Q: What is the target, and what is the starting design?

A: The target is methylated-DNA--protein-cysteine methyltransferase, a DNA repair protein from Betaproteobacteria, and the design is a 70-residue minibinder. All structures and binding effects here are computed predictions, not experimental measurements.

Target sequence: MTLPLLSQTLATPIGDLCALFSPKGLCLLEFADQANLAKMQAAIVKQYGKHIAPAPQNHAVYAQLRDELRDYFASSLHTFNVPLDPIGTAFEQQVWQALLQIPYGSTISYAEQARRIGKPTAVRAVAAANGRNRISIVIPCHRVIGSNGRLTGYAGGVERKQFLLQLENNAGCLL

Starting design: MTIKEYFDKVNEEEYEDFFEKLVIFWAEQSDMDDPEEIEELYEDLKKLSKEDFLKLFYKQFPEKEKEDFV

A model of the two together, with the target as the first chain:
């Protein structure tokens, strides 16, 4: 017996997001205009041995995600509480867990991220795993930047990364 | 601009920075998660001339341009 993966679309100021939910939680959150979105969805379906069906409007995790994204983009939510089911290897899970510990409005380098997971020489592998993050925004890979402050390595594009960083920095006021 | 055009414009430091980004992208697209394997890829590709690296990179990712890595 298998339960389907459930899907929904959520509008944001920087584009529509496609979400997939497993029984454990949010397993995909990616911008709808990403060229590889269908491949990401297929990989999750293959790993779960299931098909995708629409989530009902009252689906609890979808409703929570919708409300938290609304509040995040309004600068009134600083920590997501929506349950997550990130799909990846043990190393990827370790990398993504370190992302979750970066506070709202803060950034770290890839080298610092590698240090925090106890693998200080694995900077390139950490960067690659950040790029494979399938739960954009909620797992905050946008909070990791290059050592020279440049905005690189964001699946949604540099403009979106810059928007998210400015949103989080401006929450403390531009005045 | 093409990756080749960018490589022809930049100094050695800018080249090395962007080369590293291309190798990280390669590892990402290949689903490599073993740090030792990724470092071996980087070192193997770094031994190539700029021209030979670009031939291999374009063979693997024929439609990629400089702007795809921002």
């Amino acid at each position: 017996m298998t339960l389907p993966l459930l899907s929904q679309t959520l509008a944001t100021p920087i584009g529509d997001l496609c979400a997939l939910f497993s029984p454990k939680g949010l397993c995909l959150l990616e911008f709808a205009d990403q060229a590889n979105l269908a491949k990401m969805q297929a990989a999750i379906v293959k790993q779960y041995g299931k098909h995708i069906a629409p989530a009902p409007q009252n689906h609890a995790v979808y409703a929570q995600l919708r409300d938290e994204l609304r509040d995040y983009f309004a600068s009134s939510l600083h920590t997501f509480n929506v349950p997550l089911d990130p799909i990846g290897t043990a190393f990827e899970q370790q990398v993504w867990q370190a992302l979750l510990q970066i506070p709202y409005g803060s950034t770290i380098s890839y080298a610092e991220q590698a240090r925090r997971i106890g693998k200080p020489t694995a900077v390139r592998a950490v960067a690659a795993a950040n790029g494979r993050n399938r739960i954009s925004i909620v797992i905050p890979c946008h909070r990791v930047i290059g050592s020279n402050g440049r905005l690189t390595g964001y699946a949604g594009g540099v403009e979106r990364k810059q928007f998210l960083l400015q949103l989080e920095n401006n929450a403390g006021c531009l005045l | 601009m093409t990756i080749k055009e960018y490589f022809d414009k930049v100094n050695e430091e800018e080249y090395e920075d962007f080369f590293e980004k291309l190798v990280i992208f390669w590892a990402e697209q290949s689903d490599m998660d073993d740090p030792e394997e990724i470092e071996e890829l980087y070192e193997d590709l770094k031994k190539l001339s700029k021209e030979d690296f670009l031939k291999l990179f374009y063979k693997q990712f024929p439609e990629k341009e400089k702007e795809d890595f921002v």

Q: How does the binder sit?

A: Its second and third helices meet a helical patch of the target. Binder E20, I24, I38, E39 and Y42 surround target R124, with both glutamates forming salt bridges. The backbone of binder A27, E28 and M32 hydrogen-bonds to target R132, while binder D33 and P35 lie against target F91. This is the initial working design.

Q: Does E28V+P35Y bring about stronger binding than the working design's?

A: No, predicted binding weakens. Binder E28 rests on target A128 and G131, and P35, in the third helix, fits against target F91, A122 and A125. The variant has no reliable placement. A branched valine or a bulky tyrosine may fit these small residues poorly, but their effects cannot be separated.

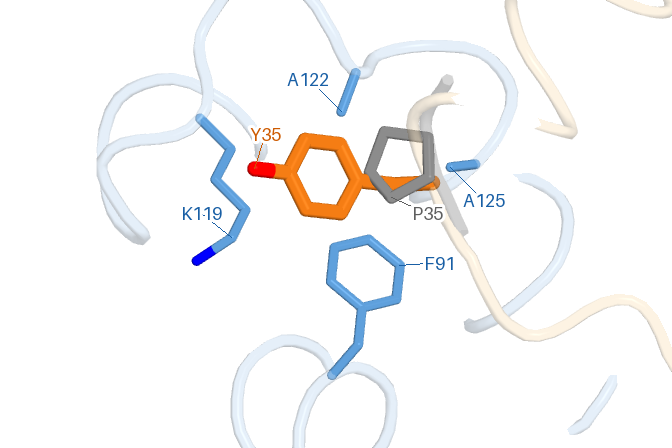
P35Y beside target F91, A122 and A125, with the old side chain gray, the new one orange and target residues blue. Here and below, any dashes link polar atoms that lie close in one sampled model; some don't hold up in repeat predictions, and the text doesn't count them.

Q: Were the binder to carry E20A, how would it fare?

A: Likely worse, with its predicted position left uncertain. Binder E20, on the second helix, both lies against target R124 and pairs with its charge. Alanine is short and neutral, so losing that pairing is a plausible cause.

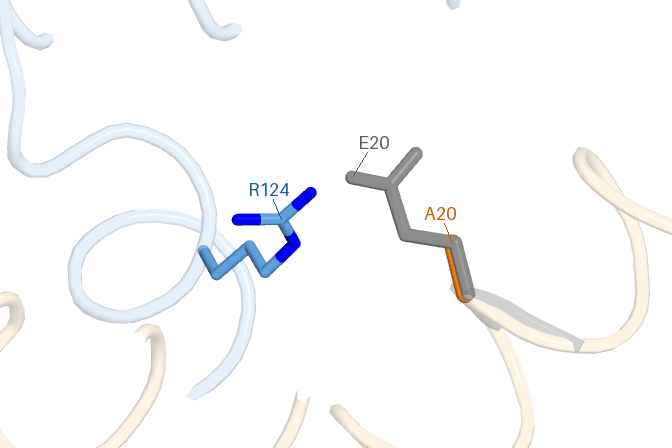
E20A near target R124, overlaid on the earlier pose.

Q: How would I24M+E39M change engagement with the target?

A: It greatly weakens predicted engagement, and no dependable pose emerges. Binder I24 covers target R124, A127 and A128, while E39 forms the other salt bridge to R124. The methionines replace a compact hydrophobic group and a negative charge, and either loss could matter.

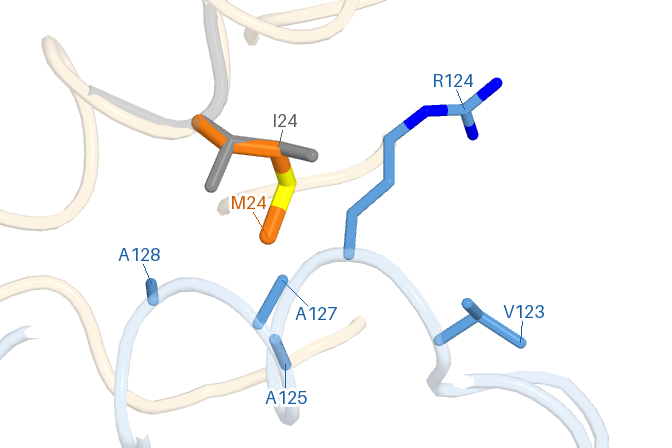
I24M near target R124, A127 and A128, overlaid on the earlier pose.

Q: Does V70A make binding stronger?

A: No, binding is predicted to weaken. V70, the binder's last residue, touches target V158. Alanine offers less hydrophobic surface, though so small a contact hardly explains why the whole placement becomes doubtful.

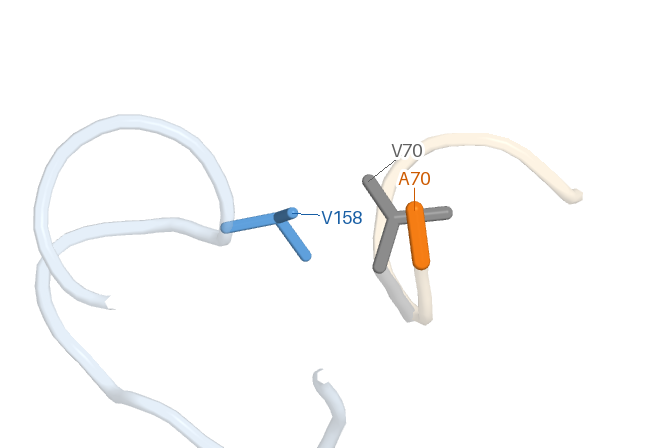
V70A near target V158, overlaid on the earlier pose.

Q: How would a binder with D31K fare?

A: Worse, by prediction, and without a settled pose. Binder D31, in the loop between the second and third helices, only grazes target R132. Even so, its negative charge may suit the nearby arginine, which lysine would repel.

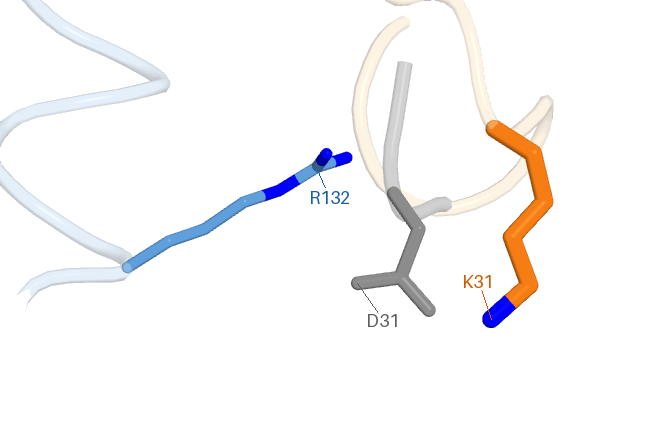
D31K beside target R132.

Q: What would Q29M+F69T do to engagement?

A: It strengthens predicted engagement, and both changes enter the working design. Binder Q29, on the second helix, has no lasting target contact, whereas M29 hydrogen-bonds through its backbone to target K39. Position 69, in the binder's tail, makes no consistent contact with either side chain. The new bond may help, but neither change can be credited alone.

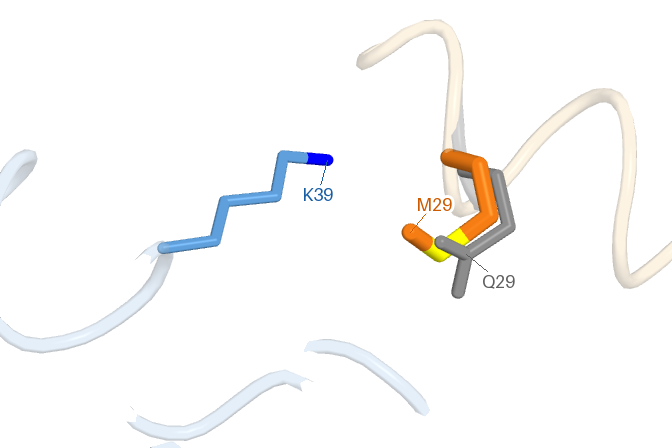
Q29M beside target K39.

Q: Does P35Q+Y42H bring stronger binding?

A: No, predicted binding falls sharply, and the placement is unreliable. Both positions are on the binder's third helix, where P35 nestles against target F91, A122 and A125, and Y42 lies along target R124. Glutamine puts a polar group on a nonpolar patch, and histidine offers the arginine a smaller ring. Either could be responsible.

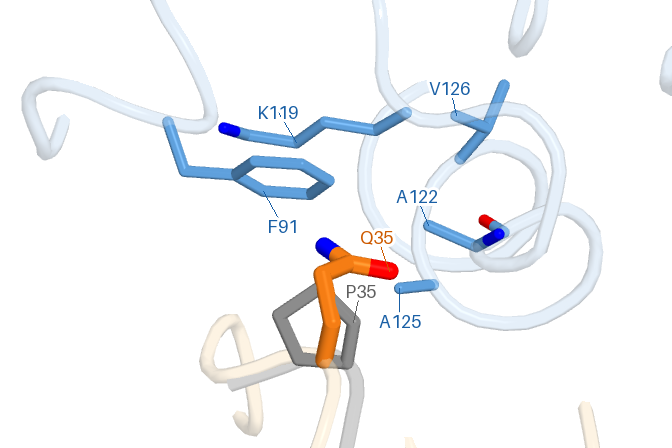
P35Q near target F91, A122 and A125, overlaid on the earlier pose.

Q: Were the binder to carry E28Y, how would it compare?

A: Likely far worse, with no trustworthy predicted pose. Binder E28 lies over target A128 and G131 while its backbone bonds to R132. A broad, rigid ring may be hard to accommodate so close to the target helix.

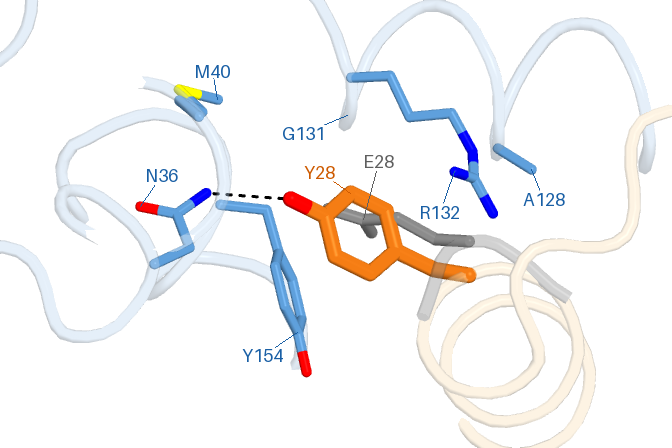
E28Y among target A128, G131 and R132.

Q: How would E20Y+A27S alter engagement?

A: It weakens predicted engagement greatly, leaving the binder's location unclear. Tyrosine, like alanine earlier, cannot keep binder E20's salt bridge to target R124. Serine adds a polar group at binder A27, whose backbone bonds to target R132. The lost charge fits both results at position 20, though serine may contribute.

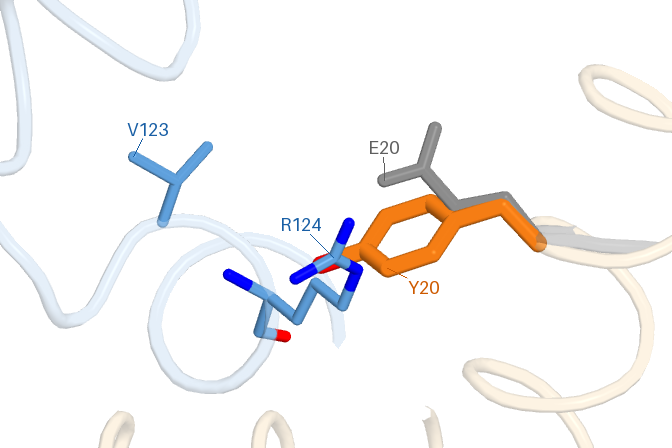
E20Y near target V123 and R124, overlaid on the earlier pose.

Q: Does A27E give stronger binding?

A: No, much weaker binding is predicted, with no convincing pose. An acid might seem suited to the target's arginines, but binder A27 reaches R132 through its backbone. This second-helix position may simply favor a small, nonpolar side chain.

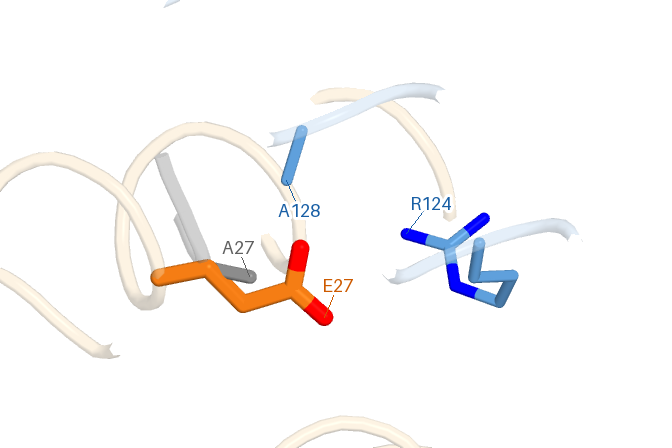
A27E beside target R124 and A128.

Q: How would the binder fare with D31N?

A: Far worse, according to the prediction, and its pose is uncertain. Asparagine keeps roughly the shape of binder D31 but drops the charge. As lysine also removes it, an acid near target R132 seems useful, although the faint contact does not explain so large an effect.

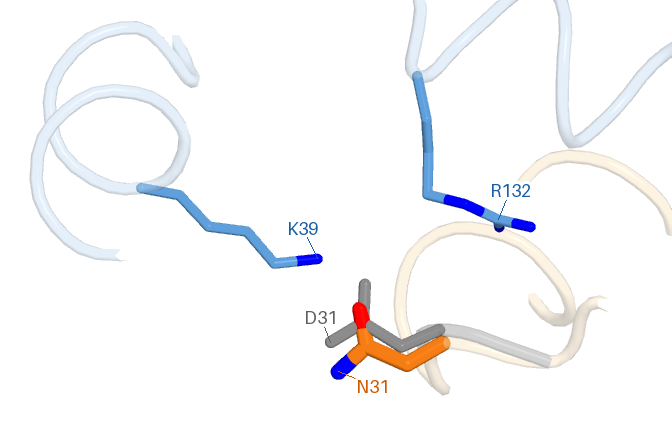
D31N near target K39 and R132, overlaid on the earlier pose.

Q: How would E39P affect engagement?

A: Predicted engagement weakens greatly, and no clear placement remains. Proline gives up binder E39's salt bridge to target R124, as methionine does. It also lacks the backbone hydrogen needed within a helix, so it may distort the binder's third helix.

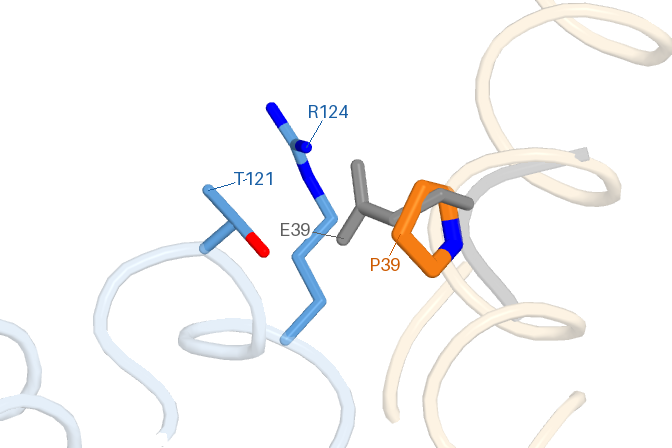
E39P near target T121 and R124, overlaid on the earlier pose.

Q: Does E28M bring about stronger binding?

A: Yes, predicted binding is much stronger, and M28 joins the working design. Its contacts match the glutamate's: it rests on target A128 and G131, and its backbone bonds to R132. The gain probably comes from covering a nonpolar patch without burying a charge. Methionine is also unbranched and flexible, which may let it fit where valine and tyrosine do not.

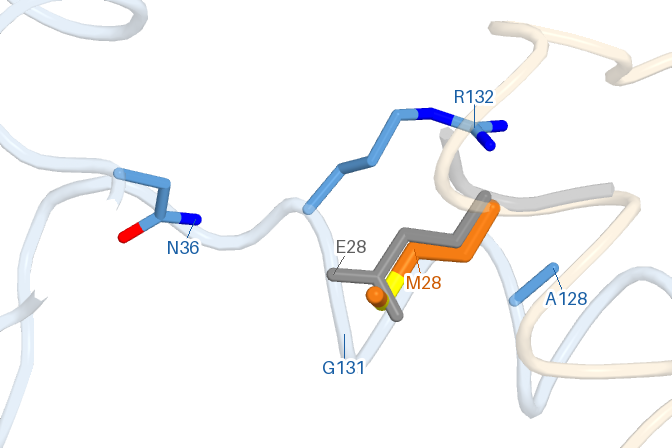
E28M among target A128, G131 and R132.

Q: Were the binder to carry M29E, how would it do?

A: Likely worse, the prediction says. Binder M29's backbone bond to target K39 gives way to a salt bridge with the same lysine, and the binder shifts. The new charge pair apparently does not make up for the rearrangement.

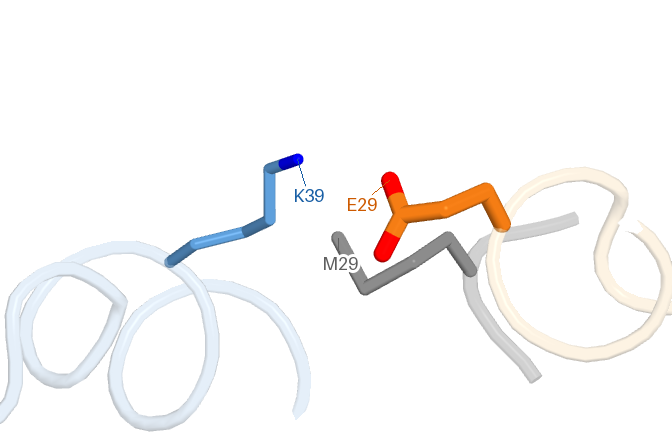
M29E beside target K39.

Q: How would F18H change engagement?

A: It weakens predicted engagement. Neither phenylalanine nor histidine keeps a regular target contact from this position on the binder's second helix, so contacts do not explain the result. The more hydrophobic ring may support the binder's own fold.

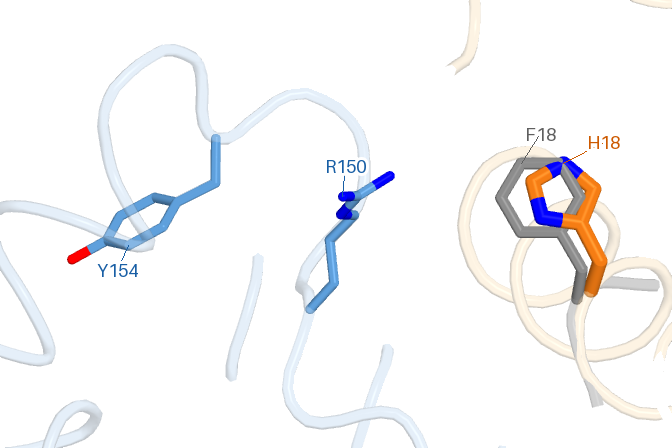
F18H near target R150 and Y154.

Q: Does K21E strengthen binding?

A: Yes, stronger binding is predicted, and the working design takes on E21. Binder K21, on the second helix, touches target L151 but holds a positive charge close to R150. Glutamate instead forms a salt bridge with R150, hydrogen-bonds to its backbone and lies against both it and G149. Binder F18 now meets target R150, and binder I24 reaches target T152. Turning repulsion into attraction probably lets this target loop settle against the helix.

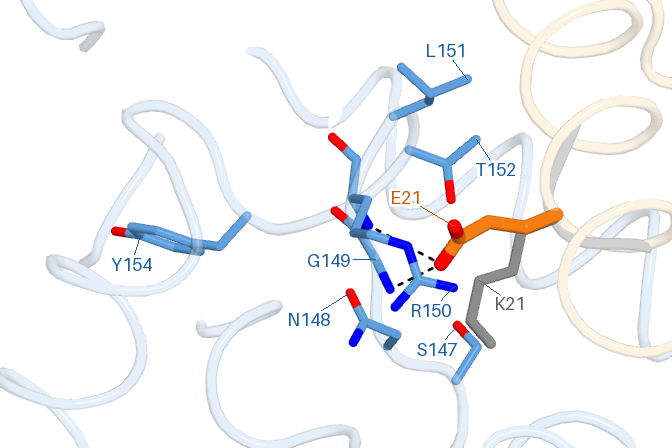
K21E beside target G149, R150, L151 and T152.

Q: How would a binder carrying M28H+Y42E fare?

A: Far worse in the prediction, with no credible pose. Histidine puts a polar ring where binder M28 covers target A128 and G131. Glutamate could attract target R124, but removes the binder Y42 ring that lies along it. Both losses are plausible causes, and the trial does not distinguish them.

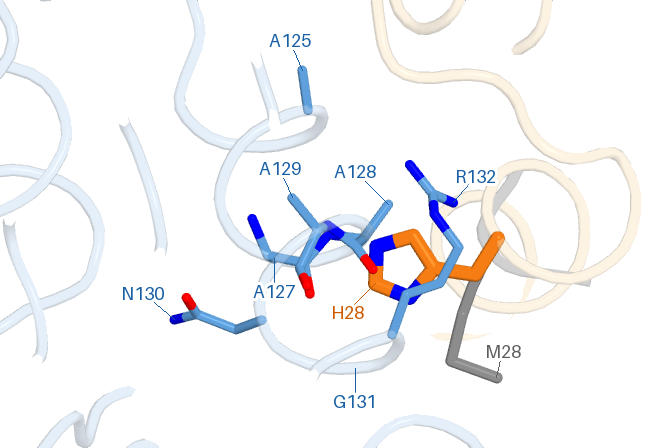
M28H near target A128, G131 and R132, overlaid on the earlier pose.

Q: What would D33M do to engagement?

A: It greatly weakens predicted engagement. Binder D33, in the loop, hydrogen-bonds to target T89 and touches T89 and F91. M33 instead bonds through its backbone to target R132, and the binder moves. Binder V23 and A27 gain contact with target R124, and I24 with target Y110. However, binder E20 stops packing against R124, and E21 loses target G149 and its bond to the R150 backbone. The aspartate probably helps hold the binder in register.

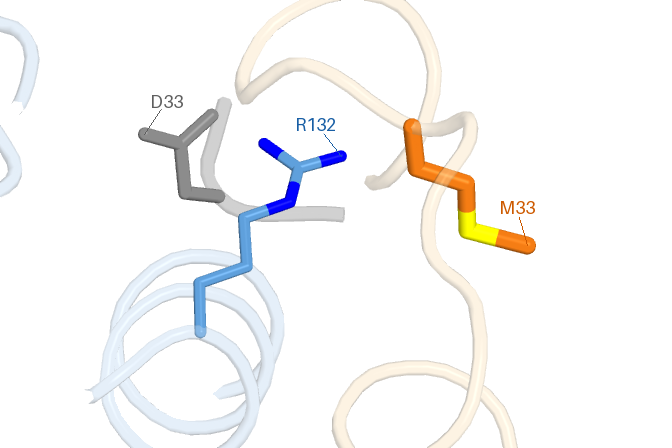
D33M beside target R132, with the old binder overlaid on the new pose.

Q: Which design is best overall?

A: The one carrying K21E+E28M+Q29M+F69T. It is predicted to bind far better than the start, and its interface is modelled with confidence.

Final design: MTIKEYFDKVNEEEYEDFFEELVIFWAMMSDMDDPEEIEELYEDLKKLSKEDFLKLFYKQFPEKEKEDTV

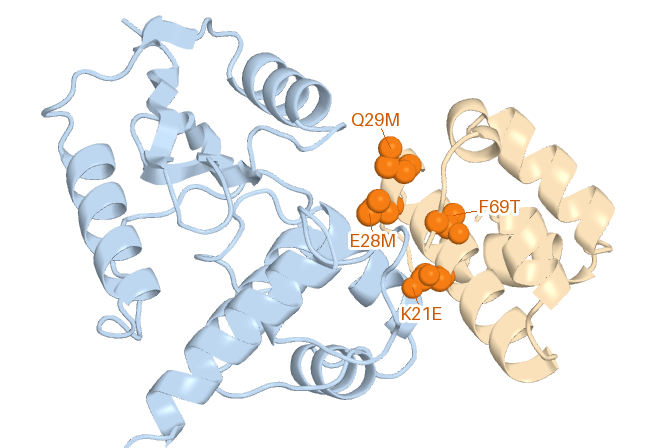
The final complex, with the target pale blue, the binder pale orange and the changed side chains as orange spheres.

Q: What does this target want from a binder?

A: The predictions favor acids facing its arginines: binder E20 and E39 at target R124, E21 at target R150, and D31 near target R132. They also favor D33 for its hydrogen bond to target T89.

Between these, they favor close nonpolar packing, with flexible M28 over target A128 and G131, and small A27 beside it. The backbone of binder A27, M28 and M32 holds target R132. Binder I24, P35 and Y42 appear worth keeping, though each is changed only alongside another residue. In the final model, binder F18, L22, F25, T69 and V70 pack around target R150 to T152.

The predictions argue against positive charge near target R150 or R132, rings at binder position 28, an acid at 27 or 29, and proline at 39. An added salt bridge or contact is not favored when it comes with a shift away from this pose.